The target is a bacterial sensor of an ECF-type sigma factor: MTMNKILIMCLLAFGSSQINTAQSKEDLEKIKTLKVAYFTEHLALSPEEAEKFWPIYNQHETVQIEMYSYMRKNMNHRILKAGELNESEAGDKLSEYLSKKSSEEASLQKMFQALKGVLPAKKALALVHVEEGFRRHLMSLYRKNRNEQRQKKEEEMPKL

The starting binder is a nanobody, numbered sequentially along its chain: EVQLVESGGGLVQAGGSLRLSCAASGFTFGIPITYWYRQAPGKEREWVAAISITGGTNYADSVKGRFTISRDNSKNTVYLQMNSLKPEDTAVYYCNVLIFLKDGTVRHYWGQGTQVTVSS

Predicted complex (target, then binder):
């Protein structure tokens, strides 16, 4: 699809590119460091709250990454558009998809139940908005980096 | 190992200024957030300010407009510029850093503290 989907994939999963695993791993670590900062700041977590929050959130994030990977591998446009699926196969894929969605929802509920035990409810509720805010923040940084790289290329090109 | 060194404390008259420093070393990848806390004699430790690697800053209401937190990434140092100091600002000031470790855990570390005394 678009460059925005590639960026979102880097936020939630890794390993889509086989070009440079070490570089991809470093980029994911940088994104995670930014996420830790952004969430901790915007949830107003104390240091002690952050230590309790992150193990709980990380368990759900793993499920989110697995769901993203599942969708990319099994529910991509090429597989669904091809006339290769018969009604039985389509039914099986739909059932598999619904099962994965149910598991993801159960993971979300488990995360929020655990967070109620370690954070004030107002901070746990704010996570609903903070997660989307982080995605927008990363998109903004990506646009800035792309624009700066384009400007550097334009400045470096000789004029005839 | 993570090490934090605060400096810049001292004795100052009311209305004066001080700049505190928190120098960090021994971490593997950037410090997501650095906090300043303070503890006056007989009182609980209270939050003062925070700066994140994303550039966000936040302040306790009692210090807004007087204190400014900043970061020099080339020195791995966070500063607290304290202006218009009041006797109520007298406390031991502590820095605290939140670190994301390679094993996926998040931990925080306290410095030793630096004394700030504001005389009337």
């Amino acid at each position: 699809m678009t460059m925005n989907k590639i960026l979102i994939m880097c936020l939630l999963a890794f390993g889509s590119s086989q070009i440079n695993t070490a570089q991809s791993k470093e980029d994911l670590e940088k994104i995670k460091t930014l996420k830790v900062a952004y969430f901790t700041e915007h949830l107003a977590l104390s240091p002690e709250e952050a230590e309790k929050f992150w193990p709980i959130y990380n368990q759900h994030e793993t499920v989110q990454i697995e769901m993203y990977s599942y969708m990319r591998k099994n529910m991509n446009h090429r597989i669904l558009k091809a006339g290769e699926l018969n009604e039985s196969e389509a039914g099986d894929k739909l059932s598999e998809y619904l099962s994965k969605k149910s598991s993801e929802e159960a993971s979300l509920q488990k995360m929020f139940q655990a967070l109620k035990g370690v954070l004030p409810a107002k901070k746990a509720l704010a996570l609903v908005h903070v997660e989307e805010g982080f995605r927008r923040h990363l998109m903004s940084l990506y646009r800035k980096n792309r624009n700066e790289q384009r400007q550097k290329k334009e400045e470096e090109m000789p004029k005839l | 190992e993570v090490q934090l060194v605060e400096s810049g404390g001292g004795l100052v008259q009311a209305g004066g200024s001080l700049r505190l420093s928190c120098a960090a070393s021994g971490f593997t990848f950037g410090i997501p957030i650095t906090y300043w806390y303070r503890q006056a004699p007989g009182k609980e430790r209270e939050w003062v300010a925070a700066i994140s690697i994303t550039g966000g800053t936040n302040y306790a209401d009692s210090v807004k407009g007087r204190f400014t937190i900043s970061r020099d990434n080339s020195k791995n140092t966070v500063y607290l510029q304290m202006n218009s100091l009041k006797p109520e600002d007298t406390a031991v000031y502590y820095c605290n850093v939140l670190i994301f470790l390679k094993d996926g855990t998040v931990r925080h570390y306290w410095g030793q503290g630096t004394q700030v005394t504001v005389s009337s």

All structures and outcomes here are computed predictions, not laboratory measurements.

The first candidate makes Tyr35Phe in CDR1 and Gly56Pro in CDR2 of the starting design, the initial baseline. Tyr35 hydrogen-bonds to the backbone of target Leu45 and rests on Pro47, while Gly56 grazes target Glu41. For this binder, the pair is predicted to hinder binding. Pro56 settles against target Glu41 and Phe35 keeps the proline contact, but without a hydroxyl it loses the hydrogen bond, a plausible cause.

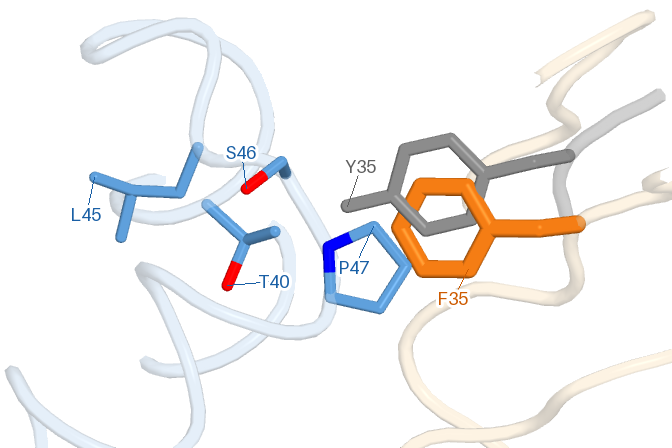
Tyr35Phe beside target Leu45 and Pro47, with the old side chain gray, the new one orange and target residues blue. Here and below, any dashes link polar atoms that lie close in one sampled model; a bond that most other predictions lack is treated as absent in the text.

The second candidate combines Phe29Ile with Tyr35Glu, replacing the CDR1 rings that lie against target Glu29 and Pro47. Per the model, this probably impairs recognition severely. No reliable pose emerges, so contacts cannot explain the result, although a carboxylate is a poor substitute for a ring against proline.

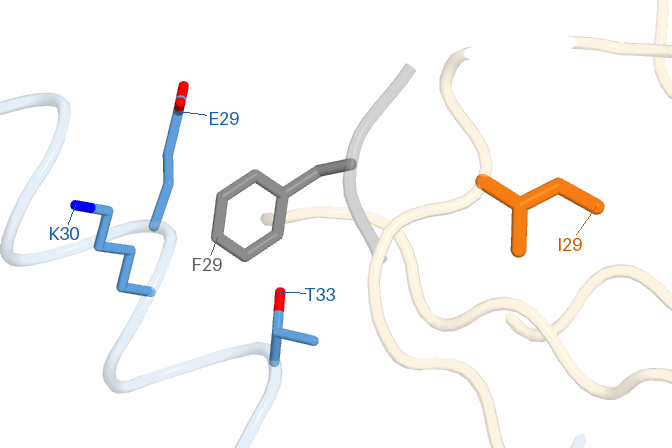
Phe29Ile, overlaid on the baseline pose, near target Glu29, Lys30 and Thr33.

Next come Ile33Arg in CDR1 and Phe100Val in CDR3. Ile33 contacts target Ala37, Thr40 and Glu41, and Phe100 leans on target Lys32. This binder should bind far less avidly than the baseline. Its placement is uncertain, but burying a charge or shortening a hydrophobic side chain could each be costly.

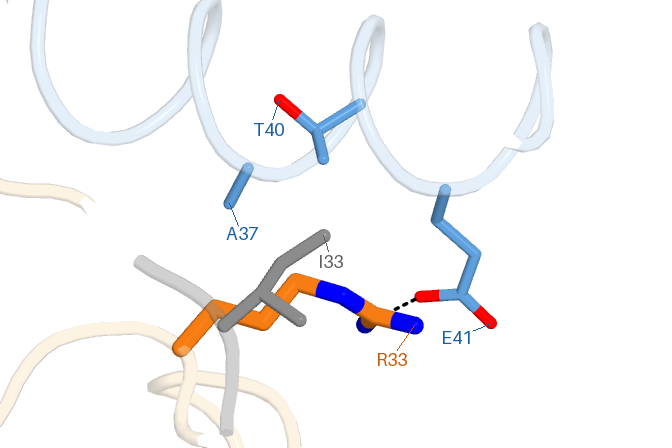
Ile33Arg beside target Ala37, Thr40 and Glu41.

Phe29Arg with Tyr35Thr again replaces the rings touching target Glu29 and the Leu45 to Pro47 stretch. The pair is expected to hinder binding greatly. The complex is not modelled with confidence, though threonine is presumably too short to do the tyrosine's work.

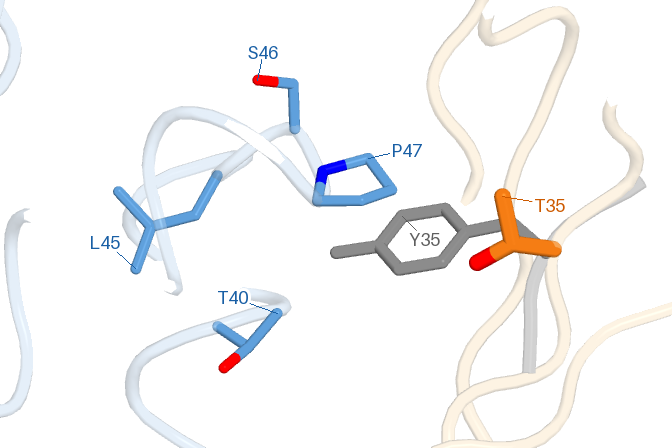
Tyr35Thr beside target Leu45, Ser46 and Pro47.

The fifth candidate alters CDR3 with Asn96Tyr and Gly104Ser. Asn96 touches target Pro47, and the Gly104 backbone hydrogen-bonds to target Asn58. Per the model, recognition probably suffers. Tyr96 gains a hydrogen bond to target Glu51, but Ser104 only brushes Asn58. The binder also loses its bond from Tyr35 to target Leu45 and the contacts of Ile33 and Ser52 with target Glu41, suggesting that it has shifted.

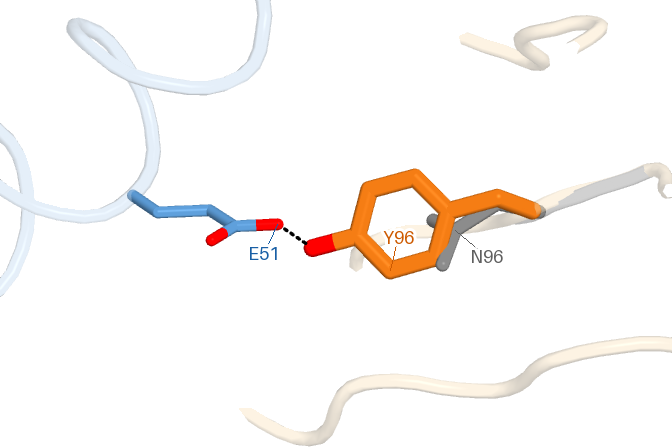
Asn96Tyr and target Glu51, with the baseline overlaid on the candidate's pose.

Phe29Tyr and Gly30Tyr change neighbors in CDR1, one resting on target Glu29 and the other skimming Thr33. The resulting binder should bind much less avidly than the baseline. There is no dependable pose to interpret, although a bulky ring in place of glycine may distort the loop.

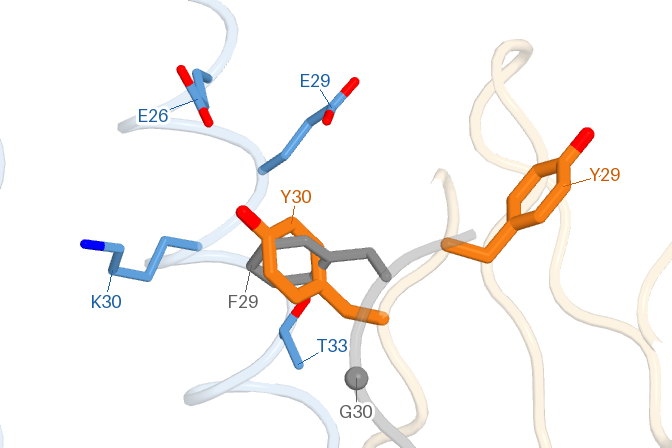
Phe29Tyr and Gly30Tyr near target Glu26, Glu29, Lys30 and Thr33.

Phe29Trp with Phe100Glu replaces the phenylalanines on target Glu29 and Lys32. For this binder, the substitutions are predicted to hinder binding sharply. The model cannot place it reliably, so the cause is unclear, but any attraction between the glutamate and the target lysine appears insufficient.

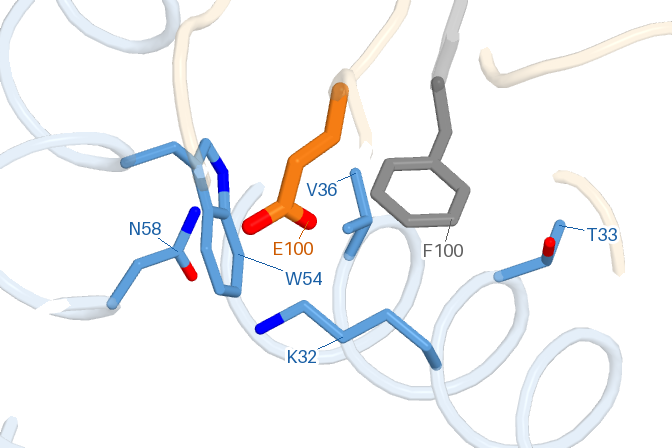
Phe100Glu, overlaid on the baseline pose, near target Lys32, Thr33 and Val36.

The eighth candidate pairs Phe100Leu with Gly104Asn, at the CDR3 positions meeting target Lys32 and Asn58. Per the model, this probably enhances recognition. Leu100 contacts both Lys32 and Thr33 of the target, Asn104 preserves the backbone hydrogen bond, and binder Ser52 now presses against target Glu41. Leucine may fit the helix surface better than a flat ring, although the two effects cannot be separated. This candidate becomes the baseline.

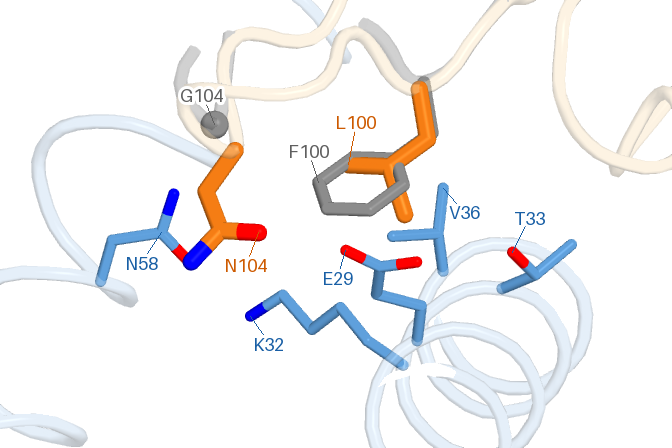
Phe100Leu and Gly104Asn with target Lys32, Thr33 and Asn58.

Ile33Tyr is then combined with His108Ser in CDR3. Ile33 covers target Ala37, Thr40 and Glu41, while His108 touches target Pro47, Glu48 and Glu51, hydrogen-bonding to the last through both backbone and side chain. This binder should bind more avidly than the baseline. Ser108 keeps both bonds and the proline contact but leaves Glu48, and Tyr33 lies on target Thr40 and Glu41. Binder Ser52 and Thr54 lose their hydrogen bonds to Glu41, whereas Tyr35 gains contact with target Leu45. The smaller serine may permit closer seating on that loop. Both substitutions enter the baseline.

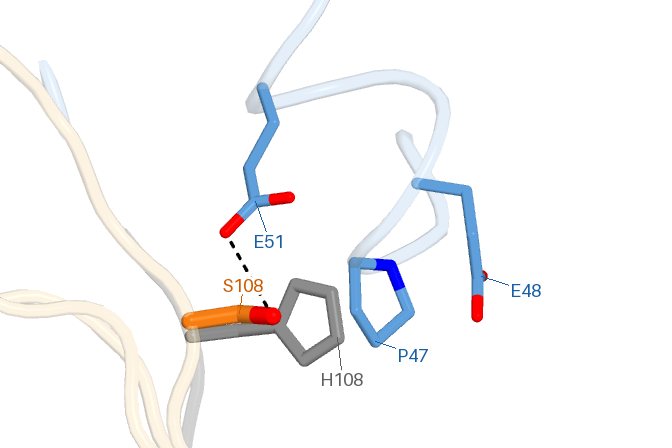
His108Ser beside target Pro47, Glu48 and Glu51.

Tyr35Arg and Asn96Leu follow. Tyr35 now spans target Leu45, Ser46 and Pro47, and Asn96 also touches that proline. The pair is predicted to hinder binding heavily. Leu96 stays on target Pro47, but Arg35 retains only the hydrogen bond to Leu45, and Ser108 no longer nestles against target Pro47 and Glu51. The bond alone seems inadequate without the ring's packing.

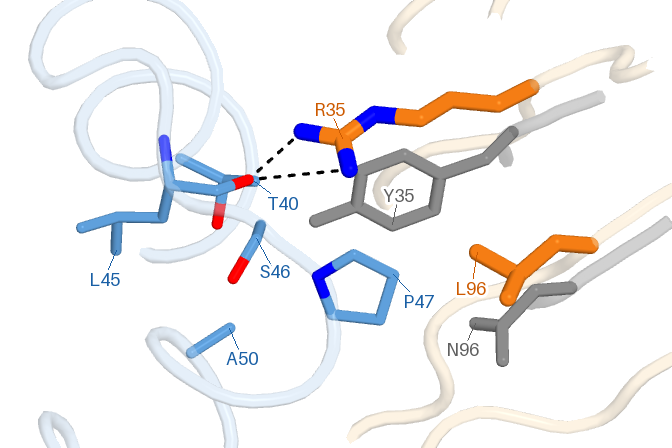
Tyr35Arg and Asn96Leu around target Leu45, Ser46 and Pro47.

Another candidate carries Leu100Asp and the reversion Ser108His. Leu100 lies on target Lys32 and Thr33, and Ser108 bonds twice to target Glu51. Per the model, recognition is probably much impaired. Asp100 makes only glancing contact with target Lys32 and Val36. His108 touches target Pro47 and Glu51 and bonds to the proline backbone, but neither Glu51 bond survives. Lost hydrophobic contact and lost hydrogen bonds may both contribute.

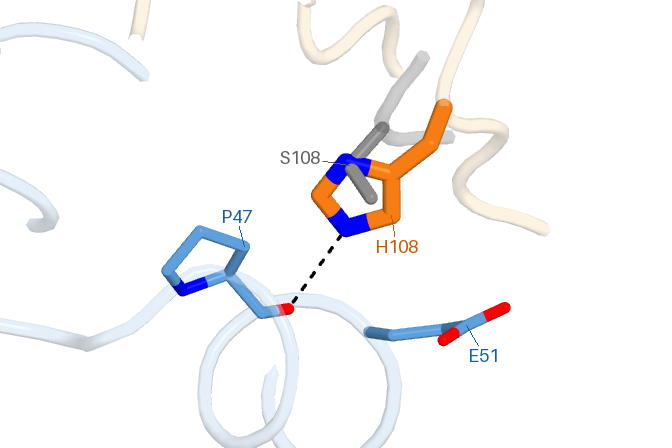
Ser108His beside target Pro47 and Glu51.

In CDR2, Ser52Ile and Asn58Asp replace binder residues that only skirt target Glu41 and, for Ser52, Ala37. This binder should bind less avidly than the baseline. Ile52 sits against target Glu41, Asp58 finds no stable partner, and Ser108 leaves target Pro47. A new negative charge near the glutamate may be unfavorable.

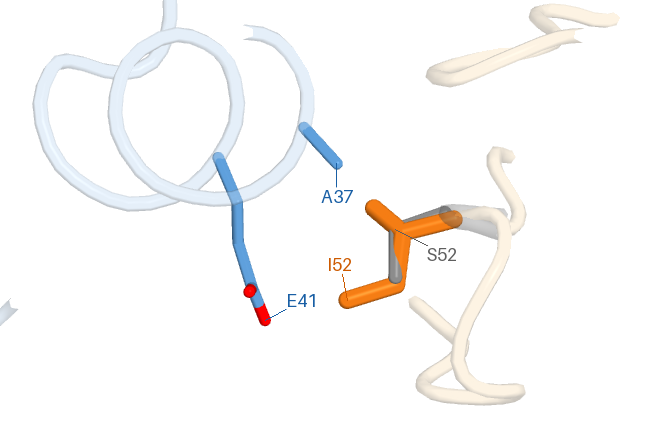
Ser52Ile beside target Ala37 and Glu41.

Phe29Trp returns alongside Tyr33Val, replacing the side chains on target Glu29 and on Thr40 and Glu41. For this binder, the pair is predicted to be roughly binding-neutral, and the baseline stands. Trp29 moves to target Lys30, and Val33 keeps only Thr40. Binder Ser52 and Thr54 recover their bonds to target Glu41, perhaps offsetting the lost contact between Tyr35 and target Leu45. Tryptophan is thus tolerated here, which casts suspicion on Phe100Glu in the earlier pairing.

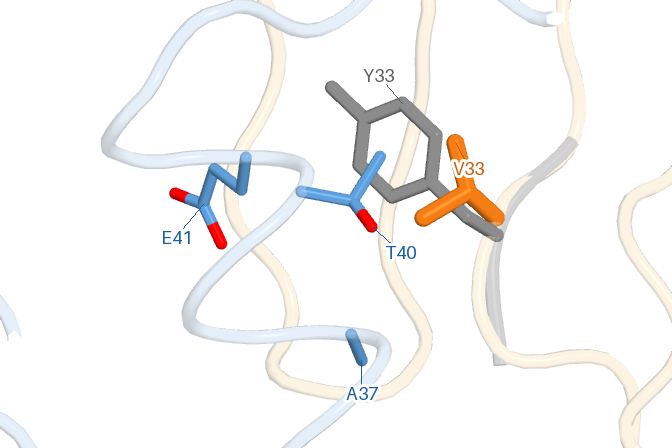
Tyr33Val beside target Ala37, Thr40 and Glu41.

Tyr33Asn and Leu100Trp alter the residues covering target Thr40 and Glu41 and target Lys32 and Thr33, respectively. Per the model, they probably impair recognition markedly. Asn33 turns to target Ala37, bonding to its backbone, and Trp100 reaches target Glu29, Lys32 and Val36. Binder Pro32, however, loses its hold on target Thr33, Val36 and Ala37. The large indole may wedge CDR1 away from the helix.

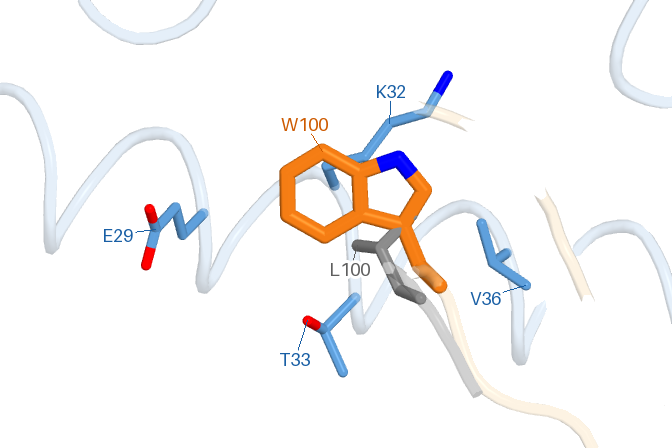
Leu100Trp among target Glu29, Lys32, Thr33 and Val36.

Tyr35Arg is next paired with Ser52Arg, replacing the ring on the target's Leu45 loop and the serine near target Ala37 and Glu41. The binder should bind less avidly than the baseline. Arg52 contacts both of those residues and forms a salt bridge with Glu41. Arg35 keeps the Leu45 bond and touches target Pro47, but covers less of the loop, and Ser108 loses its side-chain bond to target Glu51. The salt bridge apparently fails to compensate.

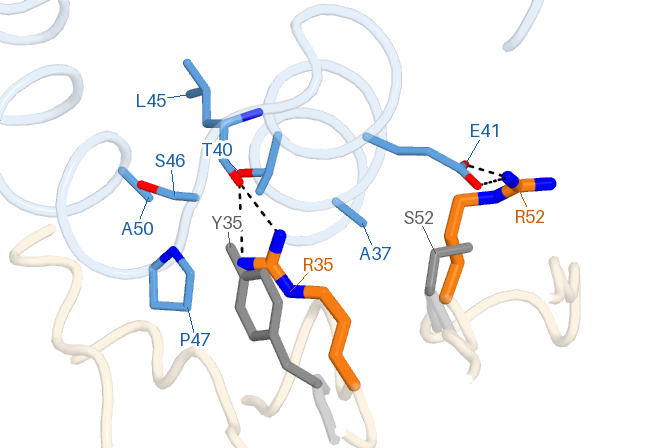
Tyr35Arg and Ser52Arg with target Glu41, Leu45 and Pro47.

Tyr35Thr is also tested with Val106Arg in CDR3. Tyr35 holds the same target loop, and Val106 sits against target Val36 and Trp54. The pair is expected to hinder binding greatly. Arg106 keeps those contacts, adds hydrogen bonds to the target's Lys32 backbone and Asn58, and forms a salt bridge with target Glu61. Binder Arg45 also pairs with target Glu48. Yet Thr35 makes no lasting contact, and Leu100, Asn104 and Ser108 let go of target Thr33, Asn58 and Pro47, respectively. Added polar contacts seem unable to replace those lost.

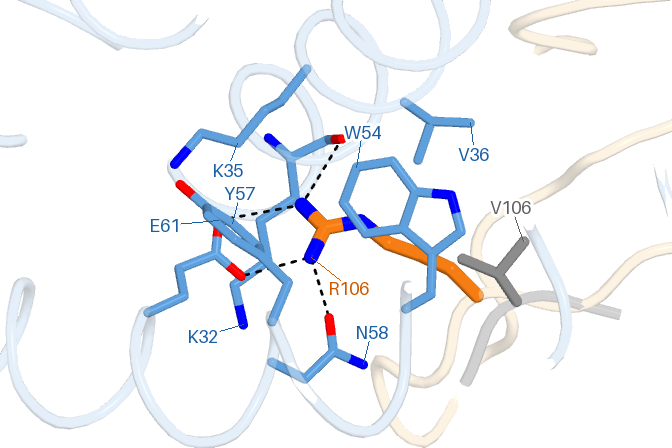
Val106Arg among target Lys32, Val36, Trp54, Asn58 and Glu61.

The best design overall is the ninth candidate, carrying Ile33Tyr, Phe100Leu, Gly104Asn and His108Ser. Its interface is modelled with confidence, and it is predicted to bind far better than the start.

Its sequence is: EVQLVESGGGLVQAGGSLRLSCAASGFTFGIPYTYWYRQAPGKEREWVAAISITGGTNYADSVKGRFTISRDNSKNTVYLQMNSLKPEDTAVYYCNVLILLKDNTVRSYWGQGTQVTVSS

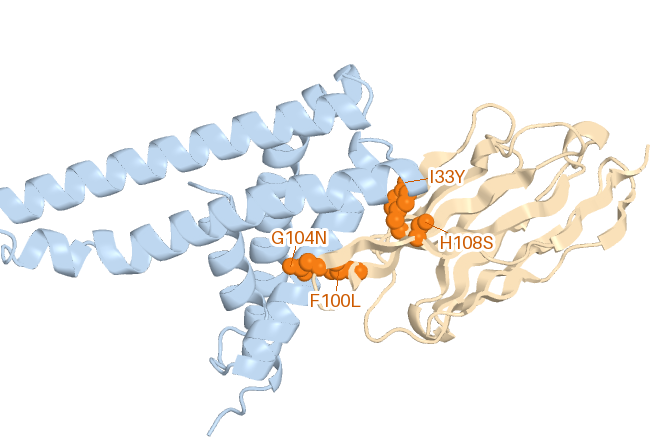
The final complex, with the target pale blue, the binder pale orange and the side chains that differ from the start as orange spheres.

The predictions favor a binder that grips the target's Leu45 to Pro47 loop and the helices on either side. Tyr35 appears central, supplying both a ring and a hydrogen bond, and every candidate replacing it fares worse. Binder Tyr37, Asn96, Ser108 and Trp110 join it around target Pro47. Along the helices, binder Pro32, Leu98 and Val106 provide nonpolar contact, position 100 suits a medium-sized hydrophobic residue such as leucine, position 33 accepts tyrosine, isoleucine or valine, and position 29 accepts phenylalanine or tryptophan. The favored polar contacts run from the Asn104 backbone to target Asn58 and from the small Ser108 to target Glu51.

Because substitutions come in pairs, individual preferences remain inferences. With that caveat, the predictions argue against acidic or very bulky residues at binder position 100, arginine or asparagine at 33, a large side chain at 30, and salt bridges gained at the expense of existing packing.